# Designing an antibody against a bacterial sugar metabolism transcriptional regulator

The target is a sugar metabolism transcriptional regulator from bacteria.

Target sequence (its residues carry no prefix): MILSDLRDYLKAKKTVTLNELVIHFEMDGDALRGMLVKWIKKGKVRQLAVGSDCGTTCTKCDPTLTEFYEWKEEQVKDIKTNA

Starting antibody Fv (heavy chain H:, light chain L:, each numbered sequentially): VH: QVQLPESGPRLVKPSETLSLTCSVSGESVSHDRDLWTWIRQHPGKGLEWIGNIDHRGKTNYSPSLKTRLTISIDTSKNQFYLRLNSATAADTAVYYCARQNKVYLTPSSPIGIGMVWGQGTTVTVSS VL: DIVMTQSPLSLPVTPGEPASISCRSSQSVRNSNGINLLDWYLQKPGQSPQLLIYLARIRDSGVPDRFSGSGSGTYFTLKISRVEAEDVGVYYCMQSLQYPPTFGQGTKVEIK

Modelled complex:
């Protein structure tokens, strides 16, 4: 299992889609989702609630193109309060 | 945590070249991760995107500035640069470097999301 | 170029009250996968802009949950559920669907 390779790839890219991971690792999307859950539970990765707003001209959207995963940096960015 | 300090001459004479450096720390400019970006803010006006450059040196330029504009990158120094030739008073602005995160939807189809901005440097074009 | 138009341009607020800023684009900023490439930034007095919202509705890490983004296509809204004193500054929307990326003209939020 390549759990640490997945971590290192997300850390290097910052933000990826599931489709990018499927292509890069040549693995099934469900297997990758299972591994991503482990990093999300550890607080290292967050899944972005992007969604897809397909209009009347949109064909069926591929869900792996709208599943975004982001590596969480150790420092939390805040809106500055002292200006 | 990425930092993007801008540096360069703060006063530029008309017809001369405006040159700025962005010194990146906290991450590498050599990875296929981001679009390294220049943006400016004119006095009393809003924000204007100037252009960007990726890790391989591929650029995109604002059409209004393209004929005078060069953006370049030096991965060994972890820096990227702005040159704007034939400066005029209209080029007086606060100049920002920024990092926009790049996300691939397909291998050939990246999008840019979100920007982290430098602190900005004021450049005045005046006699 | 896609023109981004914000409303209102000036927004005096009372702390504790909600606030809403709209952003319209001259063309859709939704890509072929239905993803809206729209960011919101806050520039506090004397500071550089900072990211609040990207992809129309995703809060950047560390941004308080009183900020929310919504909308699709050509019309987008940033809401502050309860304005605090540190929320003053100029708010900008930006599209990144097409080169060149373009900004709205800004909405100045200030305390009444």
């Amino acid at each position: 299992m390549i759990l640490s390779d997945l971590r290192d790839y997300l850390k290097a890219k910052k933000t990826v889609t599931l489709n990018e991971l499927v292509i890069h690792f040549e693995m099934d999307g469900d297997a990758l989702r299972g591994m991503l859950v482990k990093w999300i539970k550890k607080g290292k990765v967050r899944q972005l609630a992007v969604g897809s707003d397909c209009g009347t001209t949109c064909t069926k959207c591929d869900p792996t193109l709208t599943e975004f995963y982001e590596w969480k940096e150790e420092q939390v960015k805040d809106i500055k309060t002292n200006a | 945590q990425v930092q993007l300090p801008e540096s360069g001459p703060r006063l530029v004479k008309p017809s001369e070249t405006l040159s700025l450096t962005c010194s990146v720390s906290g991450e590498s400019v050599s990875h296929d991760r981001d679009l390294w970006t220049w943006i400016r803010q004119h006095p009393g006006k809003g924000l204007e995107w100037i252009g960007n450059i990726d890790h391989r040196g591929k650029t995109n330029y604002s059409p209004s500035l393209k004929t005078r504009l060069t953006i370049s990158i030096d991965t060994s120094k972890n820096q990227f640069y702005l040159r704007l030739n034939s400066a005029t008073a209209a080029d007086t602005a606060v100049y920002y470097c920024a990092r926009q995160n790049k996300v691939y939807l397909t291998p050939s189809s990246p999008i840019g999301i979100g920007m982290v901005w430098g602190q900005g440097t004021t450049v005045t074009v005046s006699s | 170029d896609i023109v981004m138009t914000q409303s209102p341009l000036s927004l005096p607020v009372t702390p504790g009250e909600p606030a809403s800023i709209s952003c319209r684009s001259s063309q859709s900023v939704r890509n072929s996968n239905g993803i809206n490439l729209l960011d919101w930034y806050l520039q506090k007095p004397g500071q550089s802009p900072q990211l609040l919202i990207y992809l129309a509705r995703i809060r950047d890490s560390g941004v308080p949950d009183r900020f929310s983004g919504s909308g699709s296509g050509t019309y987008f809204t940033l809401k502050i559920s309860r304005v605090e004193a540190e929320d003053v500054g100029v708010y900008y929307c930006m599209q990144s669907l097409q080169y060149p990326p373009t900004f709205g003209q800004g909405t100045k939020v200030e305390i009444k």

All structures and binding outcomes here are computed predictions, not measurements.

## The CDR1 loops and heavy CDR3

What does H:Arg33Lys/L:Gly34Leu do to the starting design? Computed binding goes down. H:Arg33 rests against Lys13 and Lys14 and forms a salt bridge with Glu73, whereas the lysine touches Ala12 and Lys13 and makes no bridge. L:Leu34 packs against Asp53 and Cys54 but gives up the glycine's backbone hydrogen bond with Asp53. Nearby hydrogen bonds to Lys13 also disappear, so the new packing may not repay the lost polar contacts. The starting design remains the parent, the best so far, on which the next variant is built.

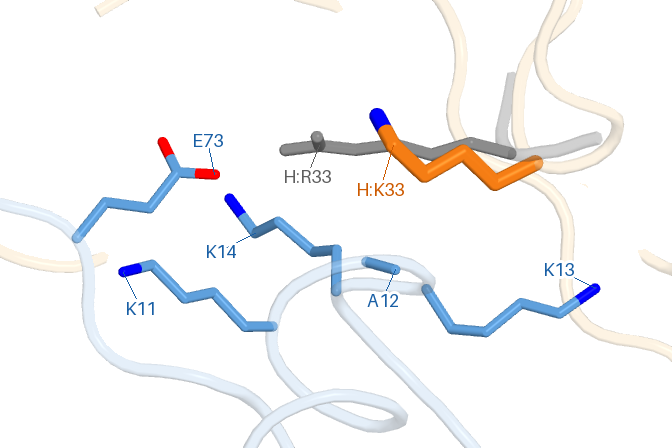
H:Arg33Lys near Lys13, Lys14 and Glu73, with the old side chain gray, the new one orange and target residues blue. The close-ups each come from a single predicted structure, whose polar contacts are dashed; the discussion ignores those that don't recur across predictions.

How does H:Val103Thr/H:Thr106Arg fare? It ranks far worse. In the parent, H:Val103 sits against Thr15, Val16 and Phe68, while H:Thr106 only grazes Asn19 and Leu65. The variant cannot be placed reliably on the target, so its contacts are unknown. A hydroxyl in a largely nonpolar contact could be costly, as could a bulky, charged arginine.

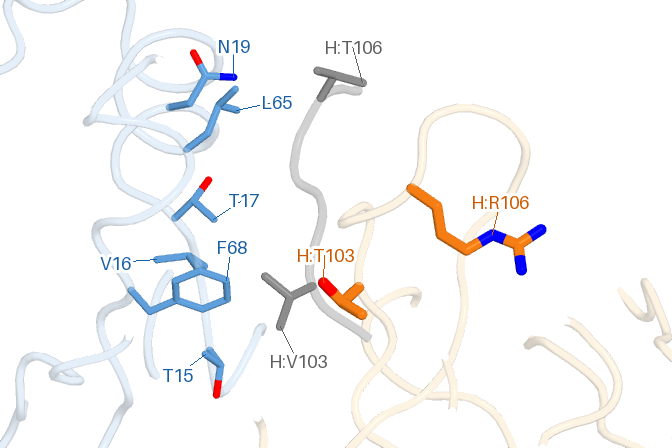
H:Val103Thr/H:Thr106Arg laid onto the parent's pose, beside Thr15, Val16, Asn19, Leu65 and Phe68.

## Light CDR2 and the loops around it

Where does H:Val29Ser/L:Arg57Tyr rank? It ranks better and becomes the parent. H:29 makes no lasting target contact with either side chain. L:Arg57 hydrogen-bonds to the backbone of Ala49 and Val50 and leans on Val50, and the tyrosine keeps only the packing. Elsewhere, H:Arg33 trades its salt bridge with Glu73 for one with Glu20, and H:Leu105 reaches Phe68. An aromatic ring may suit the nonpolar Val50, but neither substitution can be credited alone.

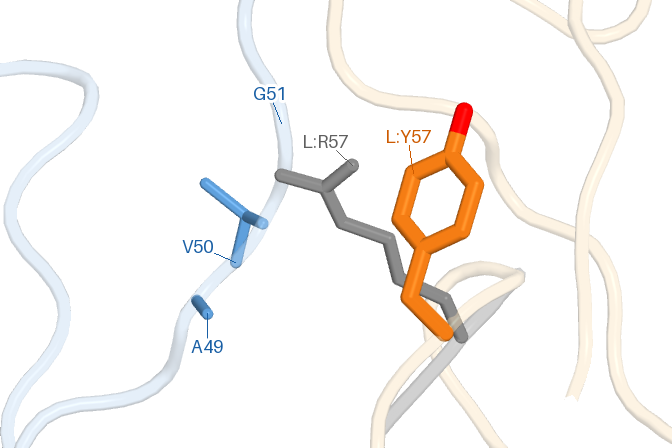
L:Arg57Tyr beside Ala49, Val50 and Gly51.

What happens with H:Gly26Leu/H:Tyr104Ser? The variant is inferior by the score. H:26 stays off the target, and serine, like the tyrosine, merely brushes Thr17 and Glu20. The binder shifts, and H:Ser30 gains a hydrogen bond to Lys13. These contacts do not explain the decline.

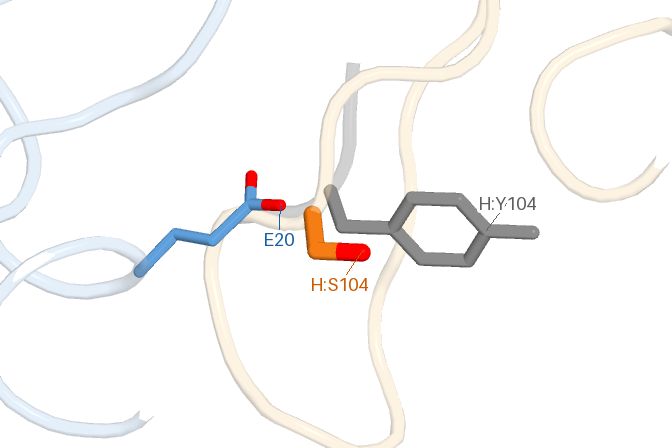
H:Tyr104Ser next to Glu20.

How does the parent respond to H:Tyr104Arg/L:Tyr54Asp/L:Asp60Glu? Computed binding drops sharply, and no dependable complex emerges. H:Tyr104 and L:Asp60 have only marginal contacts in the parent, but the framework residue L:Tyr54 hydrogen-bonds to Arg46 and Glu70 and lies against Leu48. Aspartate is probably too short to do the same, and it would bring negative charge near Glu70. The other substitutions may also contribute.

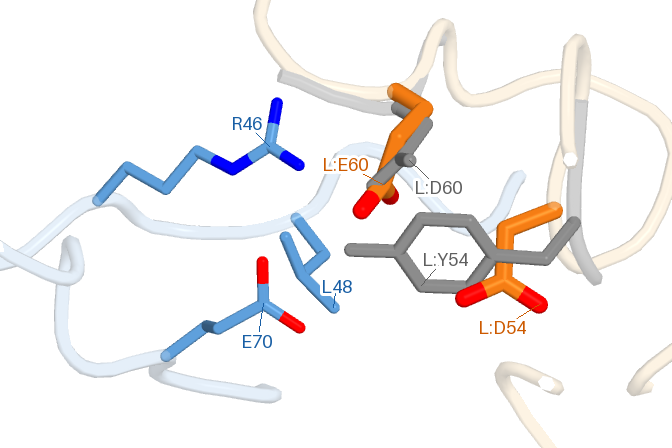
L:Tyr54Asp/L:Asp60Glu laid onto the parent's pose, with Arg46, Leu48 and Glu70.

What about H:Tyr104Thr/L:Ile35Pro/L:Tyr57Pro? This variant ranks far worse, and its position on the target is uncertain. It replaces L:Ile35, which contacts Thr66 and Phe68, and L:Tyr57, which contacts Val50, along with the lightly engaged H:Tyr104. Proline restricts the backbone and lacks an amide hydrogen, so both light-chain loops may lose their shape as well as their packing.

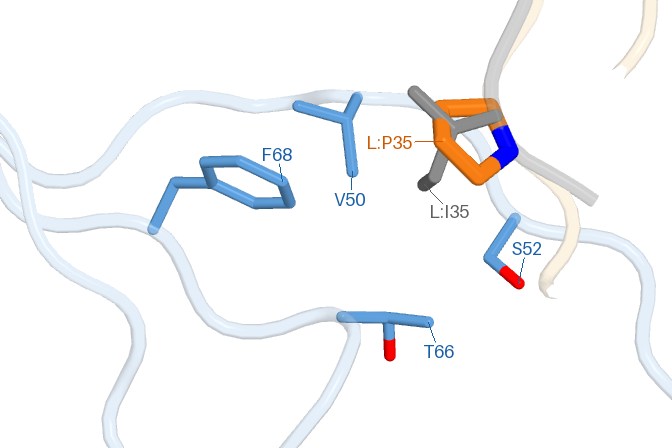
L:Ile35Pro laid onto the parent's pose, among Val50, Ser52, Thr66 and Phe68.

Which way does H:His31Met/H:Lys58Ser/L:Tyr57Arg move computed binding? It goes down. Neither heavy-chain position holds a steady target contact before or after. The restored L:Arg57 still meets Val50 and regains a hydrogen bond to the Ala49 backbone, while L:Gly34 again bonds with Asp53. Extra hydrogen bonds thus guarantee nothing. The result fits a preference for tyrosine at L:57 without isolating it.

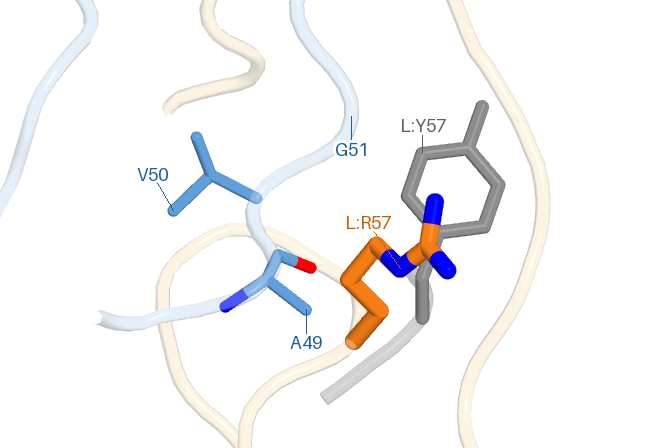
L:Tyr57Arg beside Ala49, Val50 and Gly51.

How does L:Ile35Val/L:Tyr54Glu/L:Tyr57Arg compare with the parent? It is far inferior by the score, with no trustworthy pose to inspect. Valine shortens the side chain that meets Thr66 and Phe68, arginine replaces the ring on Val50, and glutamate removes the tyrosine that links Arg46 and Glu70. An acid at L:54 again accompanies a large loss, possibly through repulsion from Glu70.

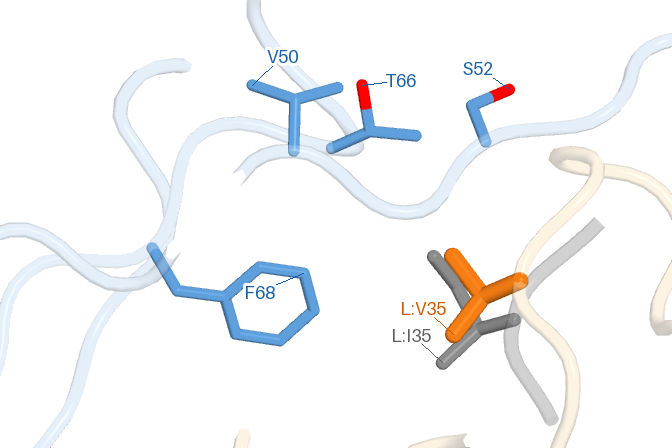
L:Ile35Val among Val50, Ser52, Thr66 and Phe68.

What follows from H:Glu27Tyr/L:Leu55Ile? Computed binding is about the same, and the parent is kept. H:Glu27 forms a salt bridge with Lys14, while the tyrosine finds no steady partner. L:Leu55 touches Val50, and in a shifted pose the isoleucine touches both Val50 and Phe68. The lost bridge and the added packing may cancel.

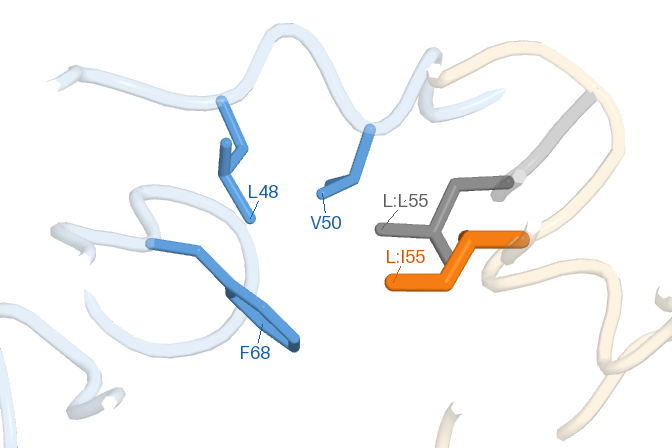
L:Leu55Ile near Leu48, Val50 and Phe68.

## The surface around Arg46, Phe68 and Glu70

What is the effect of H:Asn101Gln/H:Gly114Lys/L:Ser61Trp? Computed binding goes up, and all three substitutions pass into the new parent. The pose shifts, and each larger side chain finds partners. H:Asn101 hardly reaches Lys14, but glutamine packs against it and hydrogen-bonds to Thr15. H:Lys114 forms salt bridges with Glu70 and Glu73 where glycine had no steady contact. L:Ser61 only skims Arg46, whereas tryptophan lies against Arg46 and Lys72 and hydrogen-bonds to Glu70.

An indole ring pairs well with long cationic side chains, and its NH can donate to a carboxylate. Still, any of the three substitutions could account for the gain.

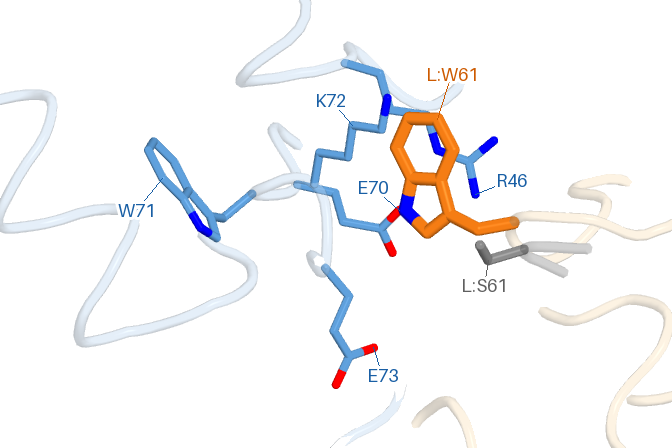
L:Ser61Trp with Arg46, Glu70, Lys72 and Glu73.

Where does H:Gly26Glu/L:Leu55Phe/L:Tyr57Trp stand? It ranks worse. H:26 remains out of contact, and phenylalanine meets Val50 and Phe68, just as L:Leu55 does in this parent. L:Tyr57 now rests on Asp53, while the tryptophan lies on Val50. Elsewhere, H:Asp34 loses a salt bridge with Lys14, H:Leu105 loses a backbone hydrogen bond to Asn19, and H:Lys114 comes close to the like-charged Arg46. The larger rings may disturb the fit at a distance.

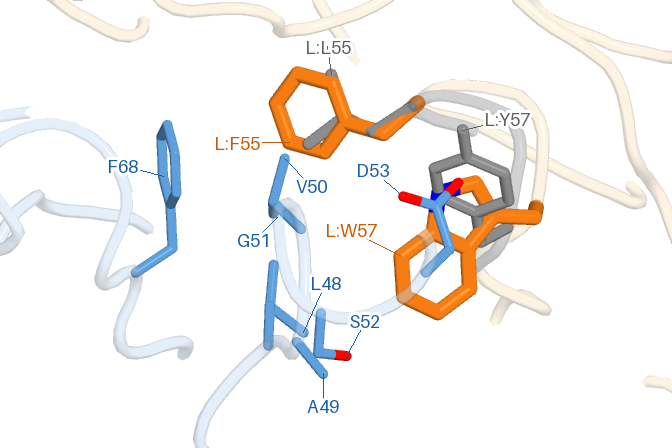
L:Leu55Phe/L:Tyr57Trp near Leu48, Val50, Asp53 and Phe68.

And H:Arg99Asn/H:Tyr104Met/L:Leu55Arg? Computed binding falls steeply. Asparagine removes the positive charge that H:Arg99 holds near Lys14, and methionine is as loosely engaged as H:Tyr104. L:Arg55 keeps the contact with Phe68 but loses Val50. The binder moves, parting H:Pro107 from Ile23, H:Ile111 from Phe68 and H:Asp34 from Lys14. A charge on the nonpolar Val50 and Phe68 patch is a plausible cause, though it is not tested alone.

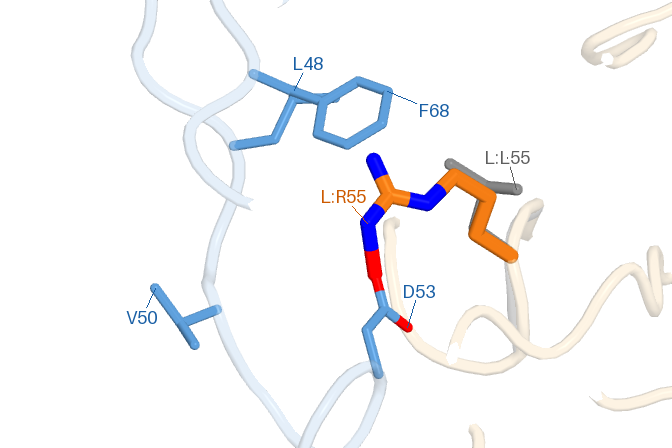
L:Leu55Arg near Leu48, Val50, Asp53 and Phe68.

What does L:Trp61Arg do on its own? It ranks far worse and leaves no reliable pose. The tryptophan packs against Arg46 and Lys72 while bonding to Glu70. Arginine could in principle pair with Glu70, but it removes the ring and would put a positive charge beside two others, which likely explains the loss.

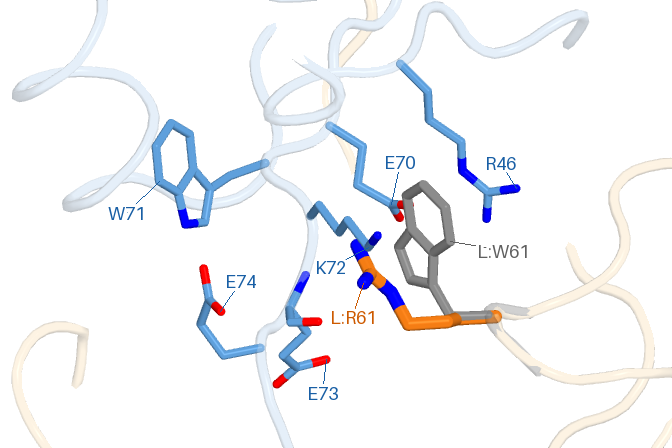
L:Trp61Arg laid onto the parent's pose, beside Arg46, Glu70 and Lys72.

How does the single substitution L:Tyr54His fare? It is inferior by the score. Histidine loses the hydrogen bonds to Arg46 and Glu70 and keeps only a glancing contact with Leu48. The pose shifts, bringing L:Ile35 and L:Ile58 onto Val50 but taking L:Tyr57 off Asp53. A smaller aromatic ring seems insufficient here, probably because it lacks tyrosine's reach and hydroxyl.

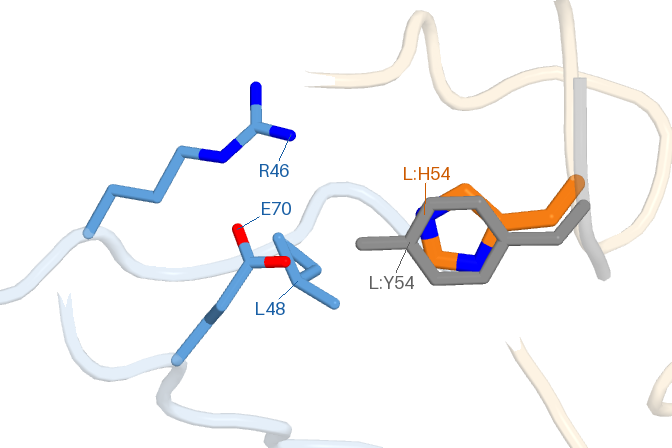
L:Tyr54His with Arg46, Leu48 and Glu70.

## Heavy CDR1 and Lys14

What comes of H:Asp34Tyr? It ranks better and is carried forward. The aspartate forms a salt bridge with Lys14, whereas the tyrosine packs against that residue. As the binder shifts, H:His31 also meets Lys14, H:Lys114 packs against Glu70, L:Ile35 reaches Val50, and H:Arg99 no longer sits near the like charge of Lys14. Contacts from H:Leu105 to Asn19 and from H:Pro107 to Ile23 are lost. Lysine has a long hydrocarbon stem, and covering it may be worth more here than pairing its charge.

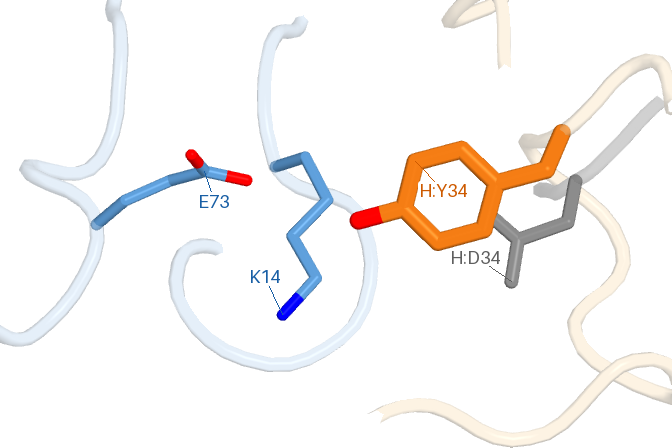
H:Asp34Tyr beside Lys14 and Glu73.

## The whole interface

The best design overall carries H:Val29Ser/H:Asp34Tyr/H:Asn101Gln/H:Gly114Lys/L:Arg57Tyr/L:Ser61Trp. It ranks far better than the start, and its interface is predicted with confidence.

Final sequence: VH: QVQLPESGPRLVKPSETLSLTCSVSGESSSHDRYLWTWIRQHPGKGLEWIGNIDHRGKTNYSPSLKTRLTISIDTSKNQFYLRLNSATAADTAVYYCARQQKVYLTPSSPIGIKMVWGQGTTVTVSS VL: DIVMTQSPLSLPVTPGEPASISCRSSQSVRNSNGINLLDWYLQKPGQSPQLLIYLAYIRDWGVPDRFSGSGSGTYFTLKISRVEAEDVGVYYCMQSLQYPPTFGQGTKVEIK

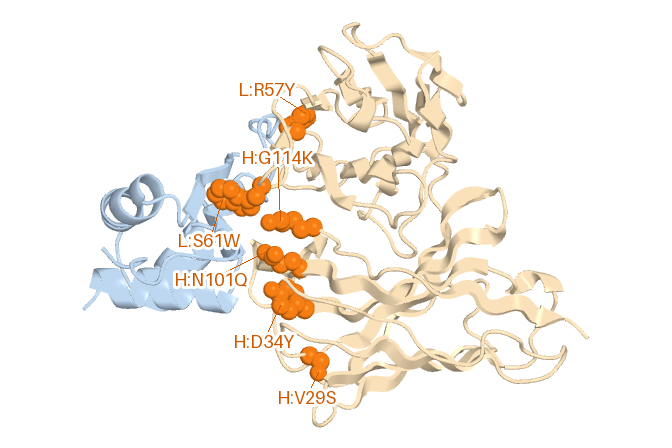
The final complex, with the target pale blue, the binder pale orange and the side chains that differ from the start as orange spheres.

The predictions favor aromatic side chains against this target's long, charged residues. Single substitutions give the clearest evidence: tryptophan at L:61 against Arg46, Lys72 and Glu70, tyrosine at L:54 bonding to Arg46 and Glu70, and tyrosine at H:34 against Lys14.

They also favor nonpolar cover for Phe68, supplied by H:Val103, H:Leu105 and H:Ile111, and by L:Ile35 and L:Leu55, which reach Val50 too. Among the polar contacts, H:Gln101 bonds to Thr15, and salt bridges join H:Lys114 to Glu70, H:Asp32 to Lys13, H:Arg33 to Glu20 and H:Arg99 to Glu73. H:Gln101, H:Lys114 and L:Tyr57 are supported only as parts of combined changes.

The predictions disfavor arginine at L:61 and histidine at L:54. Less certainly, since these come with other substitutions, they argue against acids at L:54, prolines at L:35 and L:57, polar or charged groups at H:103 and L:55, larger rings at L:55 and L:57, and replacing H:Tyr104, however slight its contacts appear.